# Recognition of an AlpA family phage regulatory protein by an antibody Fv

A surface that mixes prolines and exposed backbone with charged side chains poses a double problem: a binder must cover the nonpolar parts while finding partners for the polar groups it buries. Such a site, formed by loop, strand and helical residues, was the subject of an antibody Fv design against an AlpA family phage regulatory protein from Hyphomicrobiales. All structures were modelled, and every effect reported here came from a computed assessment of the interface rather than a measurement.

Target sequence: MLPFAPKVRCKLSNKLPETGFVRLKSIIGPTGPIPISKSSWWKGIREGRFPPPQKLGPRTSVWPVESIRDLIEKHTVK

Starting Fv: VH: QVKLVQSGAEVKKPGASVKVSCKASGYTFTKYIAAWVRQAPGQGLEWIGEIDPEDGKTNYAQKFQGRATMTADTSTSTVYMELSSLRSEDTAVYYCARATLFLSQMDVWGQGTTVTVSS VL: DIQMTQSPSSLSASVGDRVTITCQASQDINYYLNWYQQKPGKAPKLLIYYANNLQSGVPSRFSGSGSGTDYTFTISSLQPEDIATYYCQQSRYSPHTFGGGTKVEIK

In silico complex, binder last:
């Protein structure tokens, strides 16, 4: 679990597509709902705190949008 | 070196309880979930539940709710699983494993503890 | 609870063969699917996590794929040391249920 997970208000339906995949700038701030740095994001992936990317091509990292919603929900539910 | 070492084999009578320990070393104990899985002789793997050592929060499979109790001692980096009201069907090897916080893959396993329940 | 249907329950193949094992979840698990190898008398060992990520130290002949409810585990060229039982596990929803296992043997 993220220590001191951000309490940033997030409008999931307004920020993320309903289905499909997103790129990093749609996940982390300032253009995404999770206000952390790129380096913190990749560190979290290495530590098993965030989902690793799927590949659409050899240099294109994307994330299933449902995985990003699951991550956000864990920090805002219960 | 990341390691999980479990307590030794147990022989119990029906109706008794058993408490298995799992000592972690080589990693930050509170950054990972501890999970418990059992395997009856000749059978597959069965997930029992998990505990977050940081806050003590647990999740149990419904089958074990009310009989299984998991605790963690951060001062000794040790997790415990107690199973009460034992029956012969509880005869199994019990494994602890380290699971990641988000994806919950179990990337390090203990050696297993054989629990035998017989009259 | 999510039911994981793993197929086949056993298989026999020759060294060098491509081996494929499947798991079907009773509902969408969105890539939260892990694969484990277990040799007799040993604890399980993680091979693949999050559908298609190879665990560190695991040989590249092992791979995973799939999405939604349908997932596949592949050994590209079976080796003698790959004789084991393989299990899938979903980790999206508690309880984190396992498939029934696939026993792989050399013929």
């Amino acid at each position: 679990m993220l220590p001191f997970a951000p309490k940033v208000r997030c409008k999931l339906s307004n920020k993320l597509p309903e289905t499909g995949f997103v790129r990093l700038k749609s996940i982390i701030g300032p253009t995404g709902p999770i206000p952390i740095s790129k380096s913190s994001w990749w560190k979290g992936i290495r530590e098993g705190r965030f989902p690793p990317p799927q590949k659409l091509g050899p240099r294109t990292s994307v994330w299933p949008v449902e995985s990003i919603r699951d991550l956000i929900e864990k920090h805002t539910v219960k | 070196q990341v390691k999980l070492v479990q307590s030794g084999a147990e022989v119990k009578k029906p109706g008794a309880s058993v408490k298995v320990s799992c000592k972690a070393s080589g990693y930050t104990f509170t950054k990972y979930i501890a999970a418990w899985v059992r395997q009856a002789p000749g059978q597959g793997l069965e997930w029992i539940g998990e505990i977050d050592p940081e806050d003590g929060k647990t999740n149990y499979a419904q089958k074990f709710q009310g009989r299984a109790t998991m605790t963690a001692d951060t001062s000794t980096s040790t997790v415990y699983m107690e199973l009460s009201s034992l029956r012969s069907e509880d005869t199994a090897v019990y494994y602890c494993a380290r699971a990641t916080l988000f994806l919950s893959q179990m990337d390090v396993w203990g050696q297993g503890t054989t629990v035998t329940v017989s009259s | 609870d999510i039911q994981m249907t793993q197929s086949p329950s056993s298989l026999s193949a020759s060294v060098g063969d491509r081996v494929t094992i499947t798991c079907q979840a009773s509902q969408d698990i969105n890539y939260y699917l892990n694969w484990y190898q277990q040799k007799p008398g040993k604890a399980p060992k993680l091979l693949i996590y999050y559908a298609n990520n190879l665990q560190s130290g695991v040989p590249s002949r092992f791979s995973g794929s799939g999405s939604g409810t349908d997932y596949t585990f592949t050994i590209s060229s079976l080796q003698p040391e790959d004789i084991a039982t393989y299990y899938c596990q979903q980790s999206r929803y508690s309880p984190h249920t396992f498939g029934g296992g696939t026993k792989v043997e050399i013929k």

Residues are numbered sequentially along each chain, not by an antibody numbering scheme. Each mutant was compared with the parent sequence, meaning the best design up to that point.

## Heavy-chain F102Q/light-chain N52Y

Heavy-chain F102Q with light-chain N52Y was predicted to weaken binding. F102, in CDR-H3, had lain against target R49, F50, P51, D70, L71 and K74. Glutamine kept the backbone hydrogen bond to target G48 but packed only against R49 and L71. Light-chain Y52 preserved a hydrogen bond to target Q54 and added packing there, so the lost ring was the likelier cause.

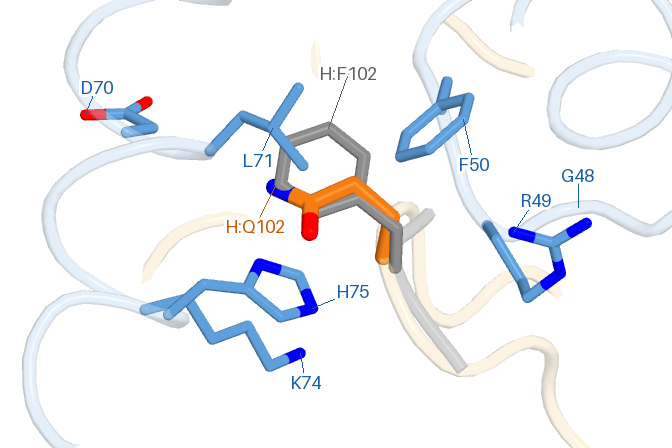
Heavy-chain F102Q is shown near target G48, R49, F50 and L71, with the old side chain gray, the new one orange and target residues blue. Only one of the repeated predictions is pictured each time, with dashes for its possible hydrogen bonds; the text follows the consensus of the predictions, so the two can differ.

## Heavy-chain F102R/light-chain R92Y

The combination of heavy-chain F102R and light-chain R92Y was likely a major setback. The mutant could not be placed reliably on the target. It put a positive charge where phenylalanine had touched target R49 and K74, and removed the CDR-L3 salt bridge to target D70. Either change could have been costly.

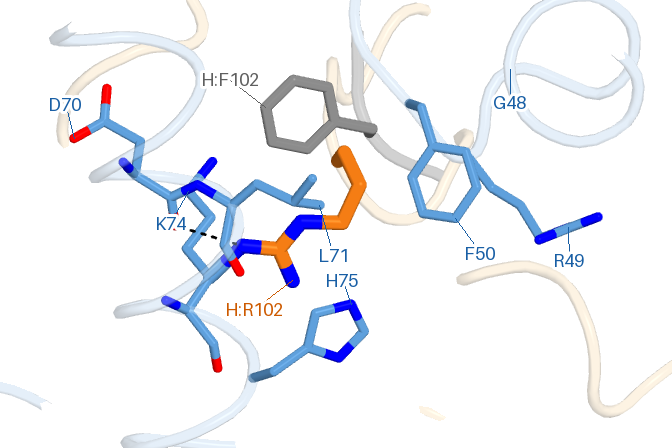
Heavy-chain F102R is shown with target R49, F50, D70, L71 and K74.

## Light-chain Y50V/N53W

With light-chain Y50V/N53W, predicted affinity fell sharply, and the binding orientation became uncertain. In CDR-L2, Y50 had covered target P51 and P52 while hydrogen-bonding to S67, and N53 had rested against target P52. Aromatic faces suit proline rings; valine offered neither that face nor a hydroxyl, and tryptophan may have crowded the site.

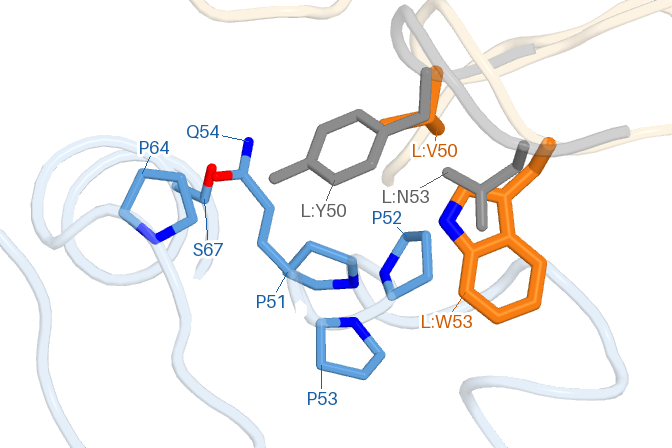
Light-chain Y50V/N53W is shown with target P51, P52, P53 and S67.

## Heavy-chain F102S/light-chain Y31L

Heavy-chain F102S and light-chain Y31L undermined the modelled interaction, leaving no dependable arrangement to inspect. Serine was probably too small to span the surface that F102 had covered. Leucine, meanwhile, replaced a CDR-L1 ring that had lain against target Q54 and P64.

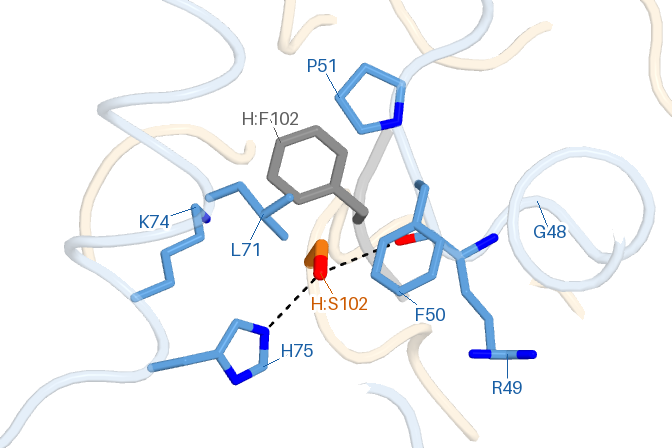
Heavy-chain F102S is shown with target R49, F50, P51 and L71.

## Light-chain Y32L/R92N

Light-chain Y32L/R92N was predicted to weaken binding greatly, and the model did not settle on a complex. Both original residues had engaged target D70, Y32 through a hydrogen bond and packing, R92 through a salt bridge. A leucine and a short, neutral asparagine would presumably have left that carboxylate poorly compensated.

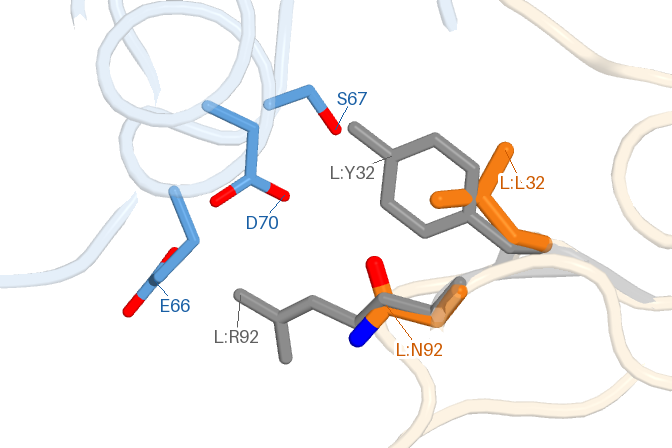
Light-chain Y32L/R92N, laid onto the parent's pose, is shown with target E66, S67 and D70.

## Heavy-chain Y32W/light-chain N52I

Heavy-chain Y32W with light-chain N52I was likely an improvement. Heavy-chain Y32, in CDR-H1, had only grazed target E47, and tryptophan made no lasting contact. Light-chain I52 traded a hydrogen bond to target Q54 for packing against it, while light-chain N53 lost its contact with target P52.

An exposed hydrogen bond competes with water, so nonpolar contact may have been the better bargain, although neither mutation was tested alone. This mutant became the parent sequence.

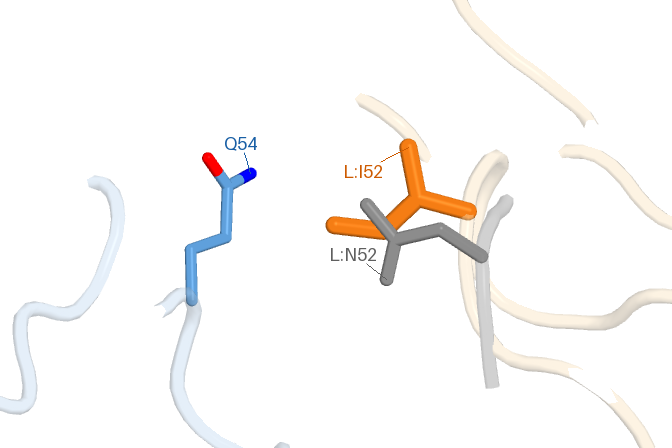
Light-chain N52I is shown with target Q54.

## Heavy-chain Q105S/light-chain Y31N

When heavy-chain Q105S and light-chain Y31N were introduced, computed affinity dropped steeply, with no trustworthy placement of the Fv. Q105 had no persistent target contact, whereas Y31 had rested on target P64. Loss of the ring was the more direct explanation, though Q105 might have helped shape CDR-H3.

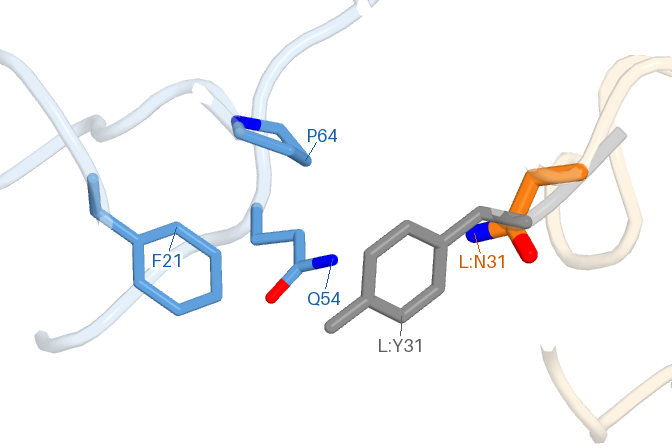
Light-chain Y31N is shown with target F21, Q54 and P64.

## Heavy-chain E54N/light-chain Y50H

Heavy-chain E54N with light-chain Y50H severely undermined the predicted interaction. Histidine still met target P52 but lost tyrosine's contact with P51 and its hydrogen bond to S67, suggesting that the smaller ring could not bridge them. In CDR-H2, E54 had only brushed target K78, and asparagine made no stable contact. New packing by light-chain N30 against target E66 and light-chain N53 against target P52 did not compensate.

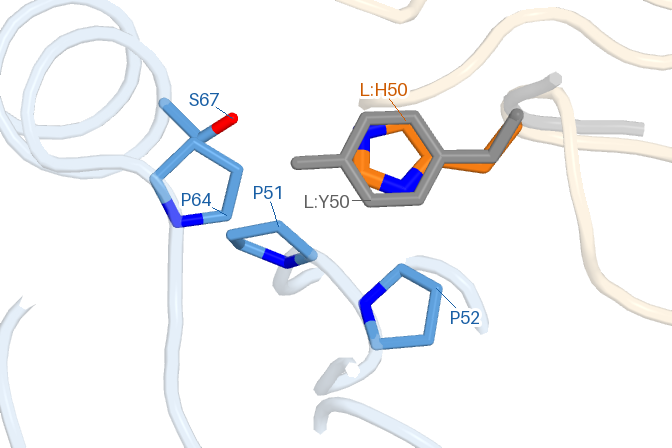
Light-chain Y50H is shown with target P51, P52, P64 and S67.

## Heavy-chain F102I/light-chain Y31N

Heavy-chain F102I together with light-chain Y31N was predicted to make binding much weaker. No well-defined complex emerged. Isoleucine remained hydrophobic, but its branched shape may have fitted poorly where the flat ring had met target R49, P51, D70 and L71. Y31N, already present in another poor mutant, could also have accounted for the loss.

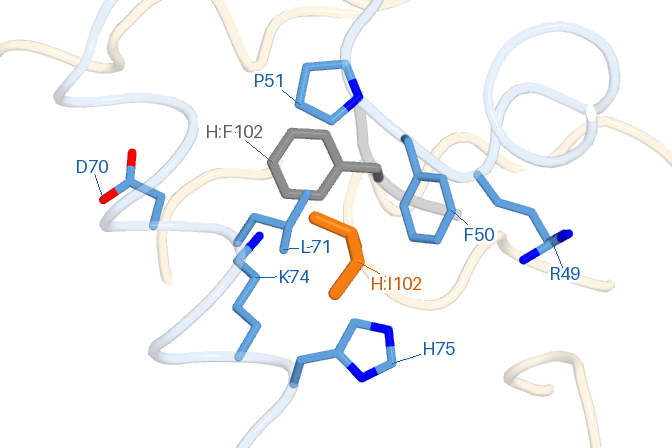
Heavy-chain F102I is shown with target R49, P51, D70 and L71.

## Heavy-chain F102H/light-chain N30D

Pairing heavy-chain F102H with light-chain N30D was likely a serious setback, and the binding mode was unresolved. Histidine kept a ring beside target P51 and L71, but a smaller, more polar one. In CDR-L1, N30 had hydrogen-bonded to target S67; aspartate could not donate such a bond and may have been repelled by target E66 and D70.

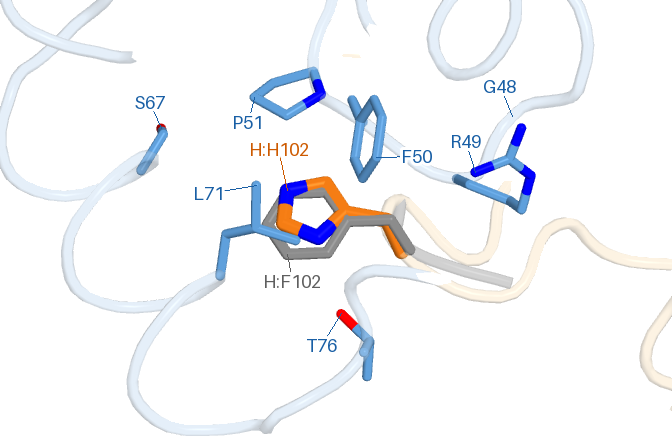
Heavy-chain F102H, laid onto the parent's pose, is shown with target R49, F50, P51 and L71.

## Heavy-chain L103V/light-chain I52L

Through heavy-chain L103V and light-chain I52L, predicted affinity rose. The shorter valine in CDR-H3 only skimmed target P52, against which leucine had packed, and light-chain L52 maintained contact with target Q54. Elsewhere, heavy-chain F102 gained contact with target S67 and light-chain Y31 with target Q54, while light-chain Y32 gave up packing against target D70 but kept its hydrogen bond.

The two conservative mutations may have let neighboring rings settle more favorably, though their contributions could not be separated. Both were carried into the new parent sequence.

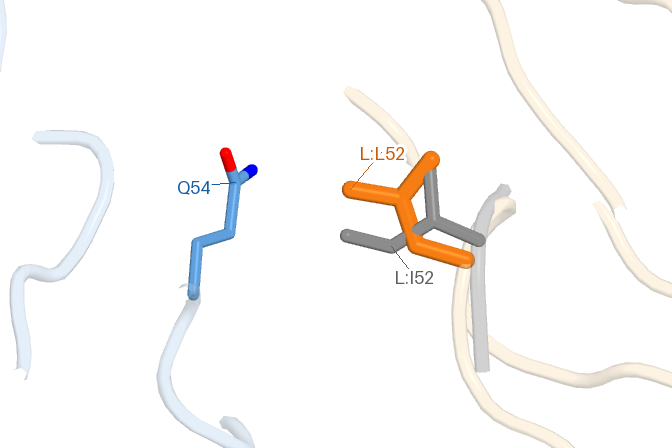
Light-chain I52L is shown with target Q54.

## Heavy-chain L101G/light-chain R92Y

Heavy-chain L101G and light-chain R92Y greatly eroded the computed interaction, and no credible docking remained. L101 had lain against target R49, its backbone hydrogen-bonding to G48 and K74. Glycine removed the side chain and may have loosened that backbone, while tyrosine could not replace the salt bridge to target D70.

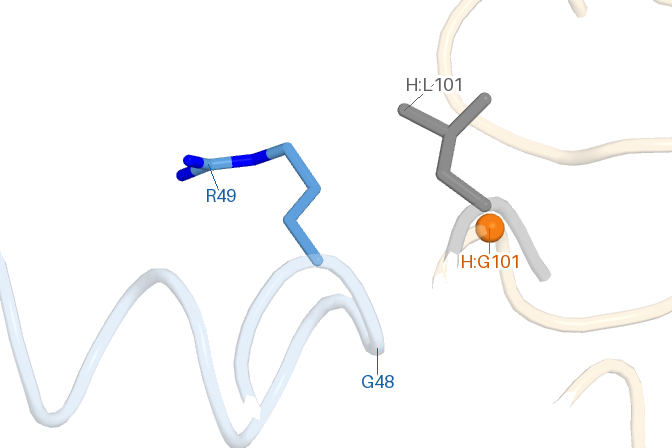
Heavy-chain L101G is shown with target G48 and R49.

## Light-chain Y32W/R92N

Light-chain Y32W/R92N was expected to weaken binding substantially. The Fv's position was indeterminate. Tryptophan can donate a hydrogen bond, but with a different geometry from the tyrosine hydroxyl that had reached target D70, and asparagine lacked arginine's charge and length. As with Y32L/R92N, disturbing both partners of the carboxylate was the plausible cause.

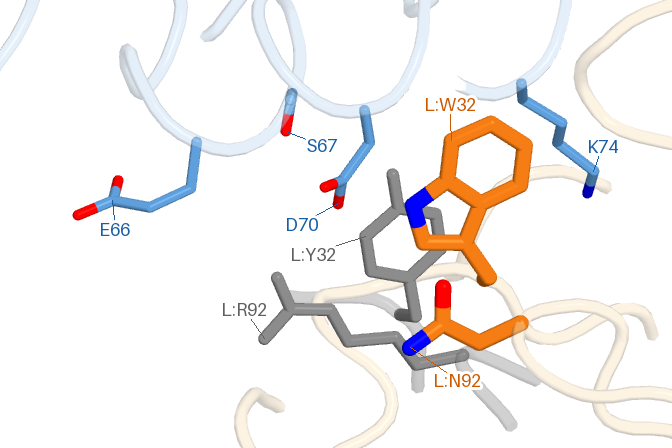
Light-chain Y32W/R92N is shown with target E66, S67, D70 and K74.

## Heavy-chain F102L/light-chain Y50F

Heavy-chain F102L with light-chain Y50F was likely a large step backward, yielding no reliable model of the complex. Leucine replaced the ring that had spanned target R49, F50, P51, S67, D70 and L71. Phenylalanine at light-chain position 50 kept an aromatic face but lacked the hydroxyl that had bonded to target S67. Hydrophobicity alone appeared insufficient at one or both positions.

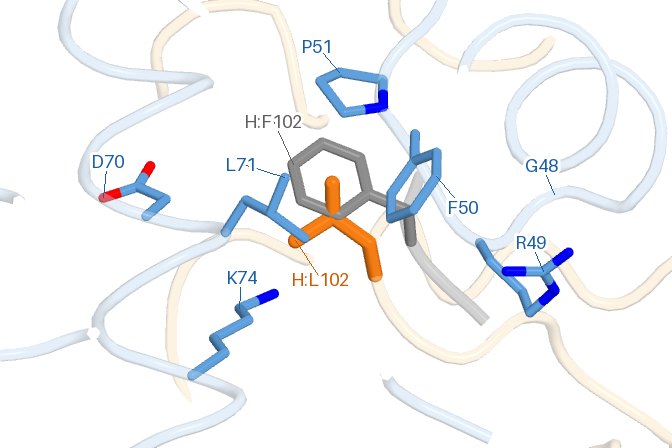
Heavy-chain F102L is shown with target R49, F50, P51, D70 and L71.

## Light-chain Y31H/N53H

With light-chain Y31H/N53H, modelled affinity fell markedly and the pose was left in doubt. Y31 had by then lain against target F21, Q54 and P64, a patch that histidine would probably cover less well. N53 had been at the fringe of target P52 and P53, so its contacts explained little.

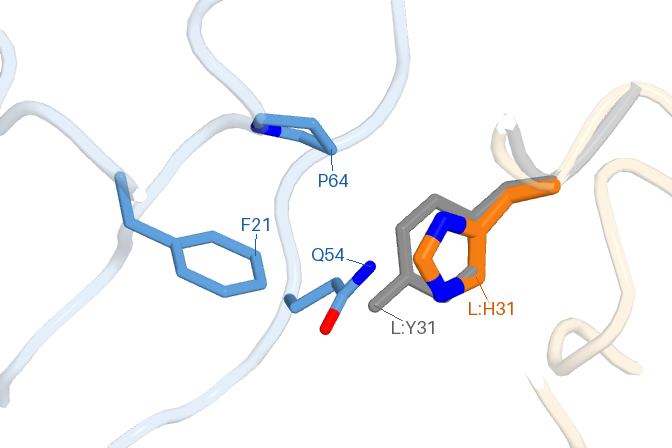
Light-chain Y31H, laid onto the parent's pose, is shown with target F21, Q54 and P64.

## The resulting Fv

The best design differed from the start by heavy-chain Y32W/L103V and light-chain N52L, the last reached by way of isoleucine. It was predicted to bind far better than the starting Fv, and its interface was modelled with confidence.

Final Fv: VH: QVKLVQSGAEVKKPGASVKVSCKASGYTFTKWIAAWVRQAPGQGLEWIGEIDPEDGKTNYAQKFQGRATMTADTSTSTVYMELSSLRSEDTAVYYCARATLFVSQMDVWGQGTTVTVSS VL: DIQMTQSPSSLSASVGDRVTITCQASQDINYYLNWYQQKPGKAPKLLIYYALNLQSGVPSRFSGSGSGTDYTFTISSLQPEDIATYYCQQSRYSPHTFGGGTKVEIK

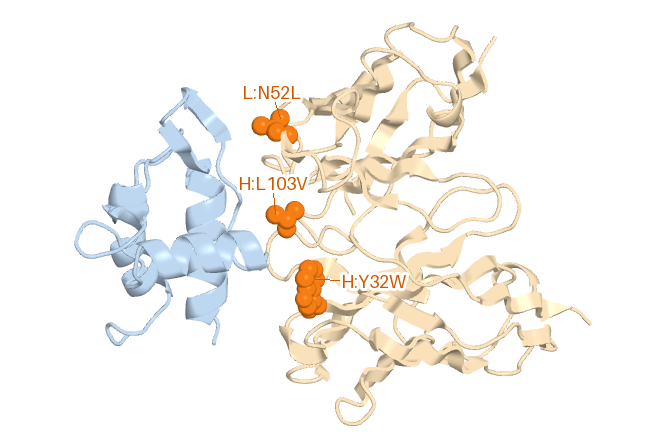
The whole final complex is shown with the target pale blue, the binder pale orange and the side chains that differ from the start as orange spheres.

## What the target asked of a binder

Because mutations came in pairs, preferences at single positions remain inferences. The predictions favored phenylalanine at heavy-chain 102, spread between the target's R49–P51 loop and the helix bearing D70 and L71. Beside it, heavy-chain T100 met target G48, and heavy-chain L101 lay against R49, with the backbones of L101 and F102 hydrogen-bonding to G48.

In the light chain, they favored tyrosine at 50, to cover target P51 and P52 and bond to S67, and tyrosine at 31, against target F21, Q54 and P64. Target D70 was best served by light-chain R92 and Y32 together, and target S67 had a further neutral partner in light-chain N30.

The predicted gains accompanied changes at the margins: an aliphatic residue at light-chain 52 against target Q54, valine at heavy-chain 103 and tryptophan at heavy-chain 32. The predictions argued against replacing the contacting aromatic rings, even with similar side chains, against removing the positive charge opposite target D70, and, more tentatively, against placing an acid near that helix or a glycine at heavy-chain 101.